The binder in this story covered a broad patch on a glyoxalase family protein from Pararhodospirillum photometricum: a stretch of beta strands rich in aromatic and other greasy side chains, bordered by loops, a short helix and several arginines.

Target sequence: MPMDHGHFCWNELLTWDIDAAKAFYATLYGWTYDASGRDDGYWIAWNNGQPAAGLFQMTPERFAGVPAHWFAYIADQDVDASLARLVAQGGTVVRESFVVGDMRMAIVRDAGGAFFGLCQKLGDEA

Starting design, a 65-residue minibinder: SLSAEEAMELAYMLAAYAMGLMGNFRDKISKSKDPKEALKEFNKAFDEFEKEFDKELEERKKKKQ

Co-folded model of the target and the binder:
Amino acid sequence: MPMDHGHFCWNELLTWDIDAAKAFYATLYGWTYDASGRDDGYWIAWNNGQPAAGLFQMTPERFAGVPAHWFAYIADQDVDASLARLVAQGGTVVRESFVVGDMRMAIVRDAGGAFFGLCQKLGDEA
Amino acid sequence: SLSAEEAMELAYMLAAYAMGLMGNFRDKISKSKDPKEALKEFNKAFDEFEKEFDKELEERKKKKQ
């Protein structure tokens, strides 16, 4: 998946009923799904042999009150540098950068308050 | 009780962590000679993150008292 700086690179659904969501998008667009190994967690949707989106099951013990919604990531070549610039432009750092696997990510709001994620592909770990 | 904004932040955090681990795990399991061990490592990493996540969640709830 190309990680061109400044382009949207991933989208994921946060939902309360993942089975209903999976059925909905399968019917509407023909999405198929990989099991994550944690059926109550995160699923990757596929369309025409390519990754289409992530689906995340929210649970009431942790997330009561959050409506179901889509969340987007923008690819970024240097997340930490962009966080400093984002604040100067009226954005908010919601979650400072963190690394999972080969991805550095952060959670932010733009100047108008919209949440989104930043996502930086790190090099292969040898 | 958390504000809706705090709950959204925490949901994004857990989902982002799940996404990062899932991408890495799928690559490793496809290349592994011992996929059961790779799955055990993935589950351990996720469980450890969830423990820290739940600890943060409880601390935020206490600050809202």

The binder's first helix lay along the strands, while its second faced the target's R38, R62 and R95. All structures and binding effects here were computed, and none has been tested by experiment. Each variant carried several swaps and was compared with the baseline, the best design up to that point.

Judged against the starting baseline, M19A/F46I/L57I was predicted to weaken binding. The binder's M19 had reached in among target W10, Y42, Y73 and M105, while F46 and L57 rested against target R38 and R62. The variant found no reliable placement, but alanine would probably leave that aromatic pocket underfilled.

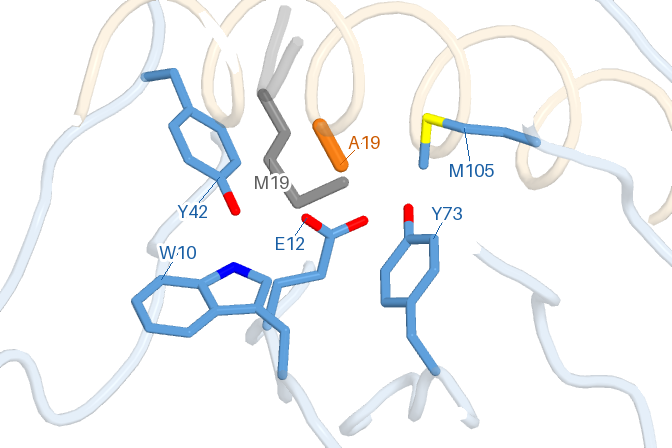
M19A near target W10, Y42, Y73 and M105, with the old side chain gray, the new one orange and target residues blue. In every panel, a dashed line is a polar contact in that particular model; the text counts only contacts that most of the models share.

For L14M/A15Y/N24Y, the computed verdict was unfavorable. The binder's L14 had touched target F56, R62 and F63, A15 sat against F56, and N24 met G101. The new arrangement was uncertain, though a tyrosine may be too large for the space alanine occupied.

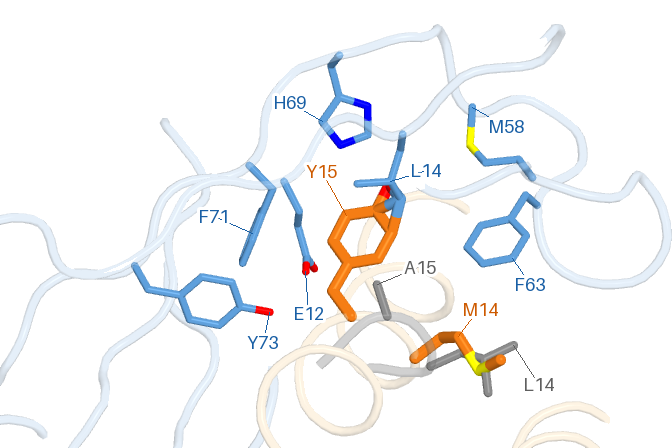
A15Y and L14M near target L14, F63, H69 and F71.

In the Y12H/R26K/E56G variant, the modeled interaction was weakened, with no trustworthy pose. The binder's Y12 had nestled among target L14, H69, F71, I107 and F115, hydrogen bonding to H69, and a smaller, more polar histidine might fill that site poorly. Binder R26 and E56 had formed salt bridges with target D34 and R95, and glycine cannot keep the latter.

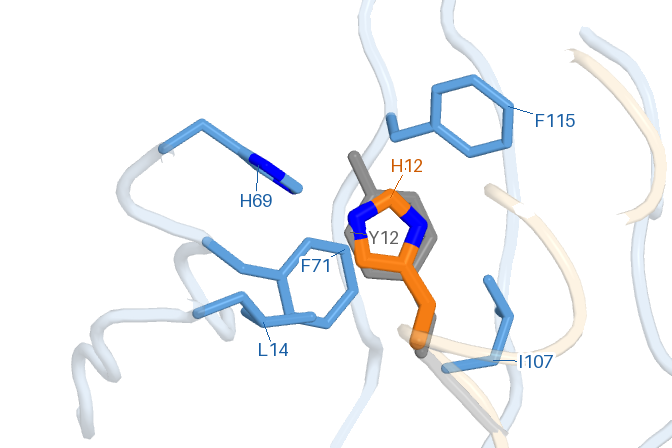
Y12H among target L14, H69, F71, I107 and F115.

Next came A16F/A18P/D54Q, whose predicted binding was weaker than the baseline's. The binder's alanines had fitted against target F98 and M105 (A16) and Y42 (A18), and D54 had paired with target R62. No convincing complex emerged, perhaps because proline disrupts a helix, phenylalanine needs room and glutamine lacks a charge.

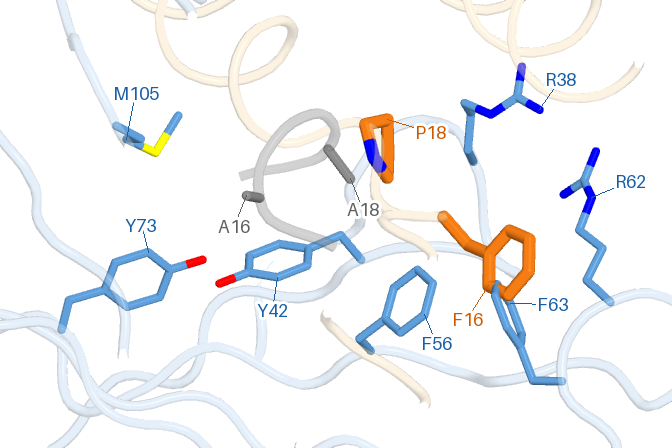
A16F and A18P, laid onto the earlier design's pose, near target Y42, F56, Y73 and M105.

With M8I/M22L/F46Q in place, the binder was predicted to underperform the baseline, and its position became uncertain. Its M8 had lain against target V66, H69 and F115, M22 against S36 and Y42, and F46 against R38. Branched isoleucine may not follow methionine's path, and glutamine offers arginine no ring to lean on.

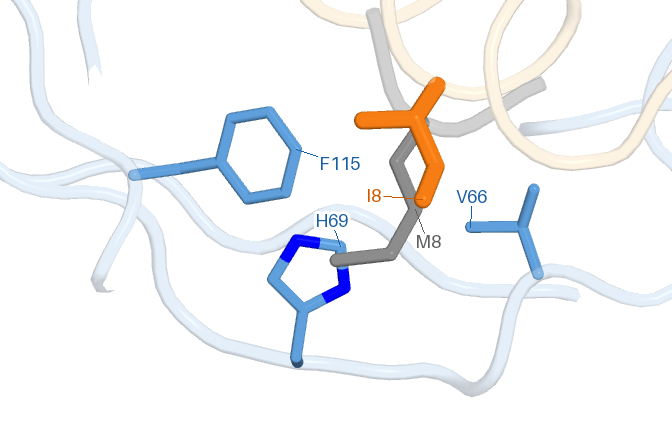
M8I beside target V66, H69 and F115.

M13W/M19W/F42Y left the predicted hold on the target much tighter, and became the baseline. The binder's W19 kept methionine's partners and also reached target M1 and C119, suggesting that the pocket had room for a large ring. W13 stayed against target R95 and F98 but lost I107, and binder Y42 still leaned on R38. Elsewhere, binder A16 shifted from target M105 to Y73, Y17 picked up F98, and E9 traded its R95 salt bridge for contact with F115. No single swap could be credited.

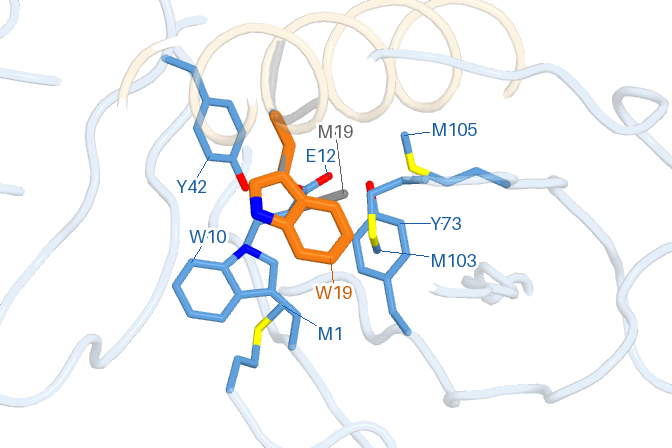
M19W among target M1, W10, Y42, Y73 and M105.

Judged against this new baseline, L21A/M22L/L39K/L57M was predicted to improve binding, and all four swaps were carried forward. The binder's K39 hydrogen bonded to the backbone of target G37, where leucine had only grazed S36, so a polar tip may suit this loop. Binder L22 touched target Y42 and I44 in place of S36 and I44, M57 stayed on R62, and A21 nearly let go of V100. M22L had now appeared in both a loss and a gain, a warning against judging one swap by its group.

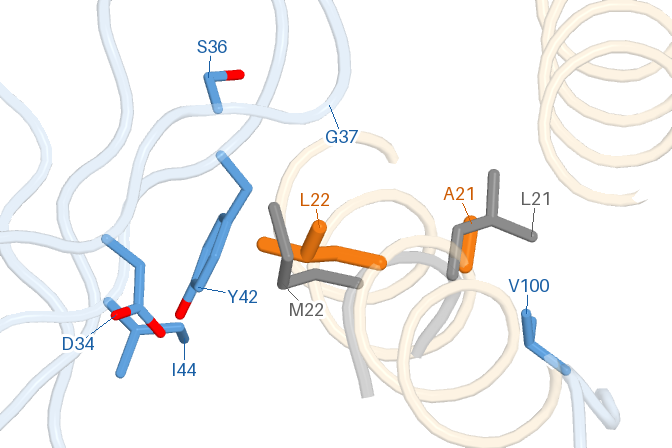
M22L and L21A near target S36, G37, Y42, I44 and V100.

For A4H/A15Q/A16P/L22F, the computed verdict was strongly unfavorable, and no dependable pose was found. The binder's A4 had been peripheral, but A15 and A16 sat against target F56 and Y73, and L22 against Y42 and I44. Added bulk and a mid-helix proline could each have upset that close fit.

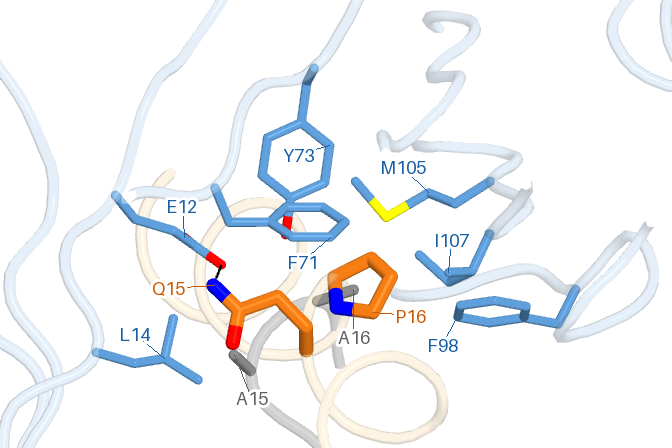
A15Q and A16P near target F71, Y73, F98 and M105.

In the E5Q/G20L/K64N variant, the predicted interaction was greatly weakened and the placement unclear. The binder's E5 had formed a salt bridge with target R109, which glutamine cannot make. G20 had brushed target V100 and M105, possibly leaving no room for leucine, while K64 had no lasting partner.

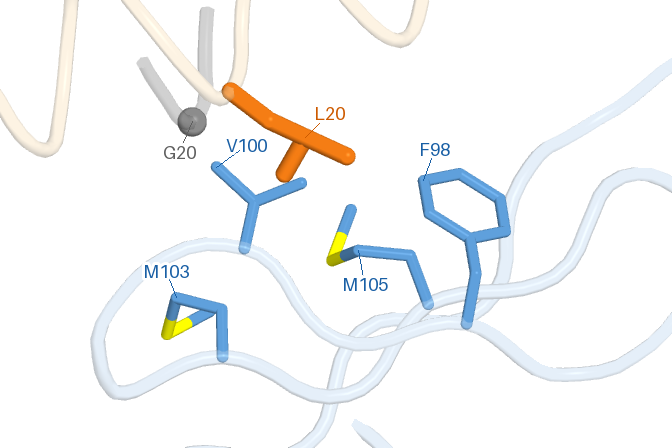
G20L near target F98, V100, M103 and M105.

Then came A11S/Y17I/A18G, whose modeled binding was far weaker than the baseline's. Binder A11, Y17 and A18 had touched target F63, V100 and Y42, respectively. Without a reliable pose the cause stayed open, but all three swaps reduce greasy surface or helix propensity.

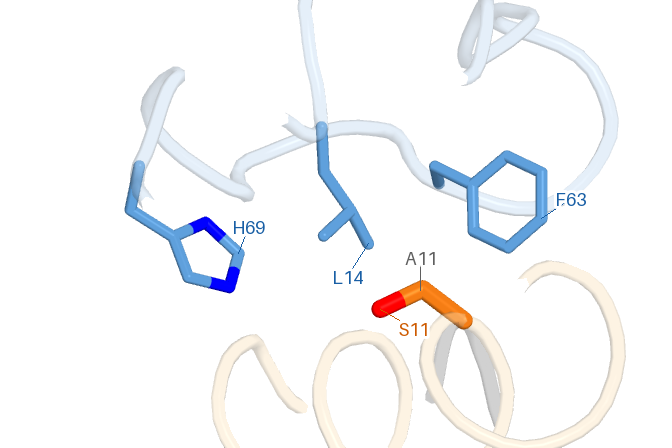
A11S near target L14, F63 and H69.

With W13M/W19M/M57L in place, the binder was predicted to fall far short of the baseline. All three swaps restored starting residues. Binder M13 regained target I107, but M19 lacked tryptophan's contacts with M103 and C119, and L57 slipped off R62. This pointed to the value of the tryptophans without separating them from each other or from position 57.

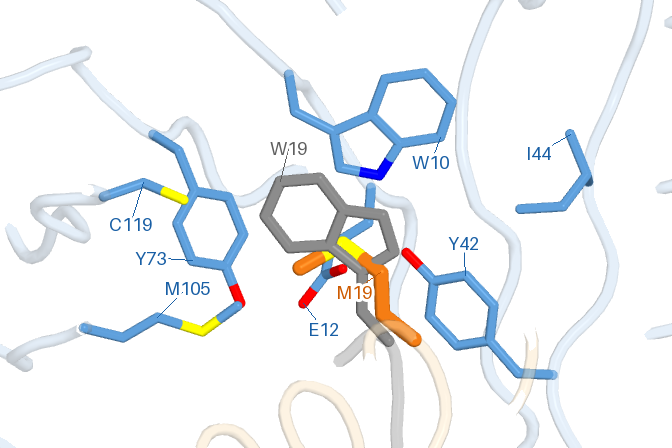
W19M among target W10, Y42, Y73, M105 and C119.

A11S/F53K/D54S left the predicted hold far looser, with no credible placement. Binder A11 and F53 had both covered target F63, while F53 and D54 engaged R62. Removing an acid and putting lysine beside that arginine plausibly turned attraction into repulsion.

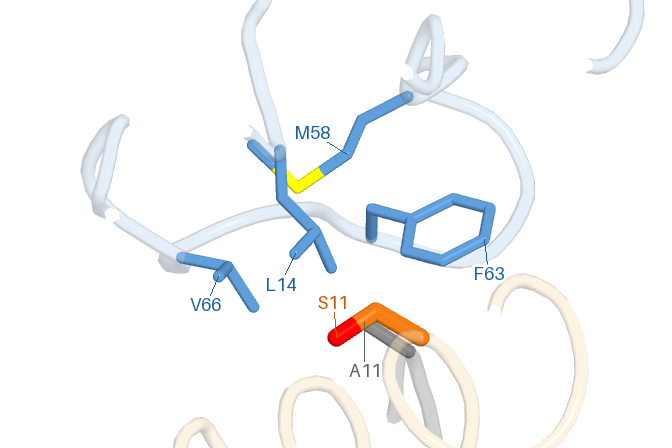
A11S near target M58, F63 and V66.

Judged against the baseline, W19F/Y42D/M57E was predicted to diminish binding sharply. The binder's D42 and E57 formed new salt bridges with target R38 and R95. However, F19 no longer reached target Y42, and binder E5 and E9 came off F115. The extra charge pairs apparently could not make up for lost packing.

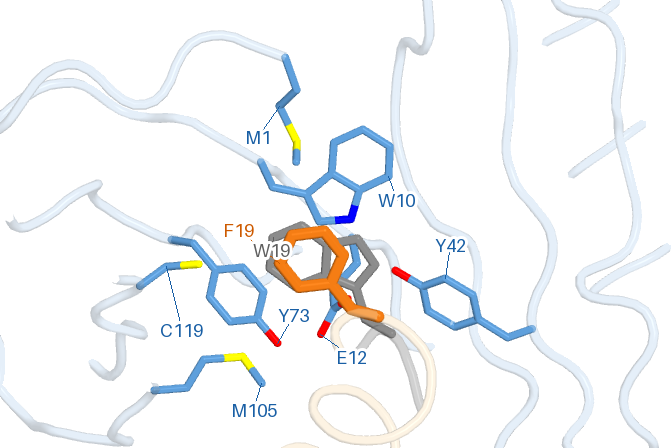
W19F among target W10, Y42, Y73, M105 and C119.

For A4R/L10A/E50Q, the computed verdict was heavily unfavorable. The binder's R4 gained a hydrogen bond to the backbone of target G65 and touched P67, while position 10 remained marginal. But binder E50 had bridged target R38 and R62, and Q50 merely skimmed R62. That charge probably mattered despite the nearby target D40, although binder K39 also lost its hydrogen bond.

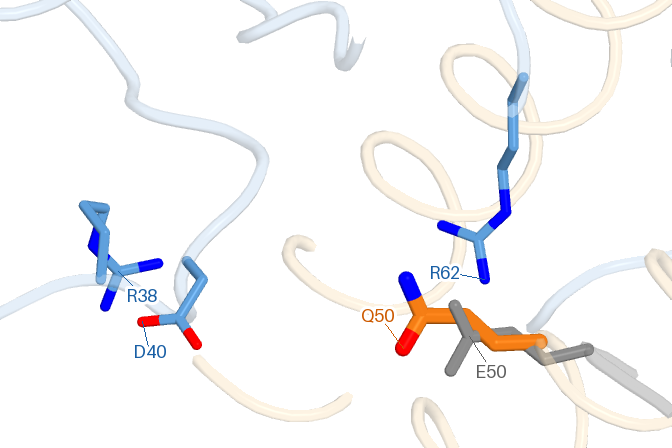
E50Q near target R38, D40 and R62.

In the E9Q/Y42L/E56P/K61N variant, the modeled interaction was much weakened and the pose unresolved. Binder E9 had lain against target V94 and F115, binder Y42 against R38, and K61 had scarcely met E61. Proline at 56 removed the acid that paired with target R95 and may have bent the second helix.

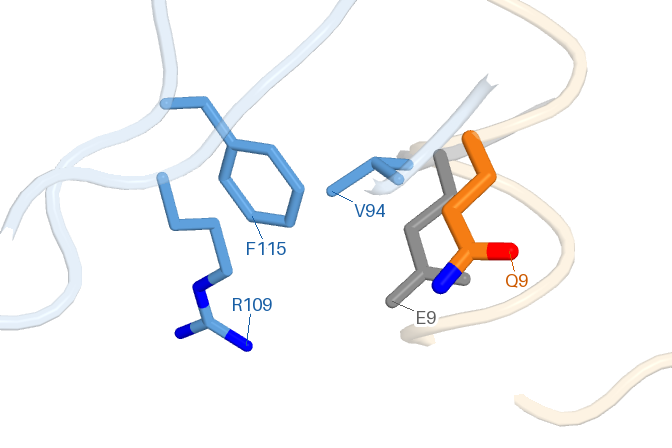
E9Q near target V94, R109 and F115.

A11F/L22V/F53M followed, with predicted binding far weaker than the baseline's. The binder's F11 touched target R62 as well as F63, and V22 added S36 to leucine's partners. However, M53 lost phenylalanine's hold on R62 and F63, and binder M8 left target H69. The larger residue at 11 may have nudged the helix out of place.

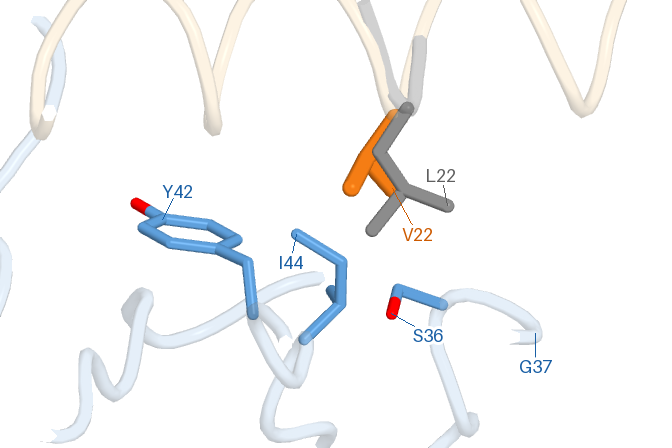
L22V near target S36, Y42 and I44.

With M8A/L10Q/Y12L/F53A in place, the binder was predicted to underperform badly and could not be placed with confidence. Its L10 had contributed little contact, but M8 and Y12 had covered the area around target H69 and F115, and F53 had covered F63. Shrinking all three likely stripped away too much packing, along with tyrosine's hydrogen bond.

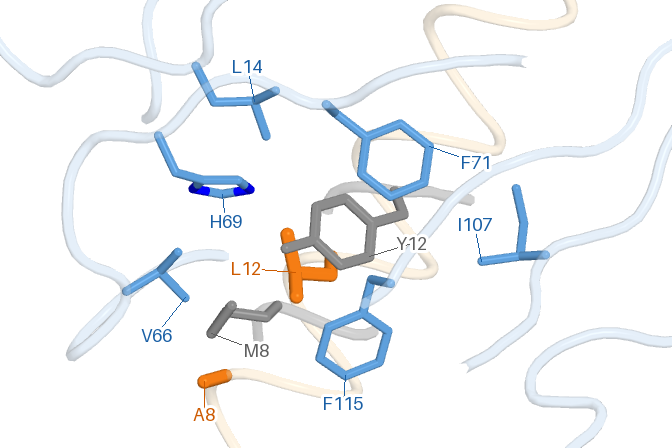
Y12L and M8A near target V66, H69, F71 and F115.

M8D/F46W/E56Y left the computed hold much looser, and the pose doubtful. Aspartate at binder position 8 would put a charge against greasy target V66 and F115, a likely penalty. The other swaps enlarged the ring beside target R38 and removed the acid facing R95.

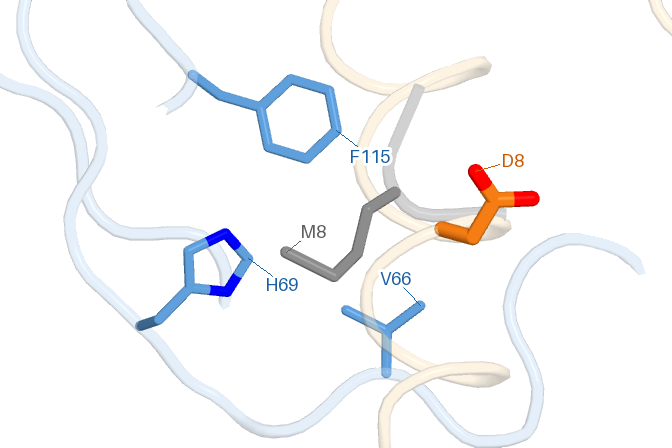
M8D, laid onto the earlier design's pose, near target V66, H69 and F115.

Judged against the baseline, A4M/A11H/A21T was predicted to reduce binding greatly. The binder's M4 settled against target V66, H11 reached M58 and R62 as well as F63, and T21 still only brushed V100. As in the A11F variant, binder M8 lost target H69, again hinting at crowding, though the contacts did not fully explain so large a drop.

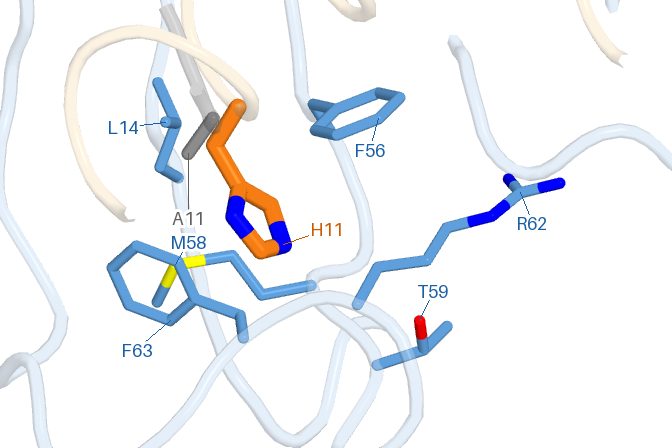
A11H near target M58, R62 and F63.

The best design overall combined M13W/M19W/F42Y with L21A/M22L/L39K/L57M. It was predicted to bind far better than the start, with a confidently modeled interface.

Final sequence: SLSAEEAMELAYWLAAYAWGALGNFRDKISKSKDPKEAKKEYNKAFDEFEKEFDKEMEERKKKKQ

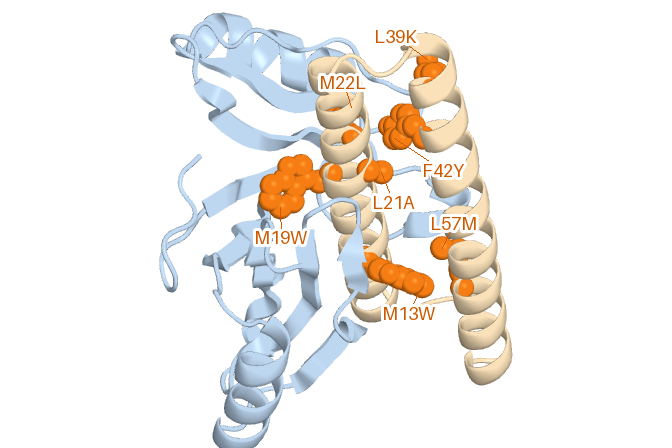
The final complex, with the target pale blue, the binder pale orange and side chains that differ from the start as orange spheres.

For this target, the predictions favor a first helix with large side chains in specific places: tryptophan at 19 in the pocket around target W10, Y42 and Y73, tyrosine at 12 beside H69 and F71, methionine at 8 against V66 and F115, and tryptophan at 13 over R95 and F98. Between these, they favor small residues: alanine at binder positions 11, 15, 16 and 18, and glycine at 20.

Around the rim, they favor acids at binder positions 5, 47, 50, 54 and 56 to meet the target's arginines, aromatic rings at 42, 46 and 53 against target R38, R62 and F63, and lysine at 39 near the backbone of target G37. They argue against helix prolines, crowding the small positions, burying charge and trading packing for extra salt bridges. Since no swap was tried alone, each of these preferences remains an inference.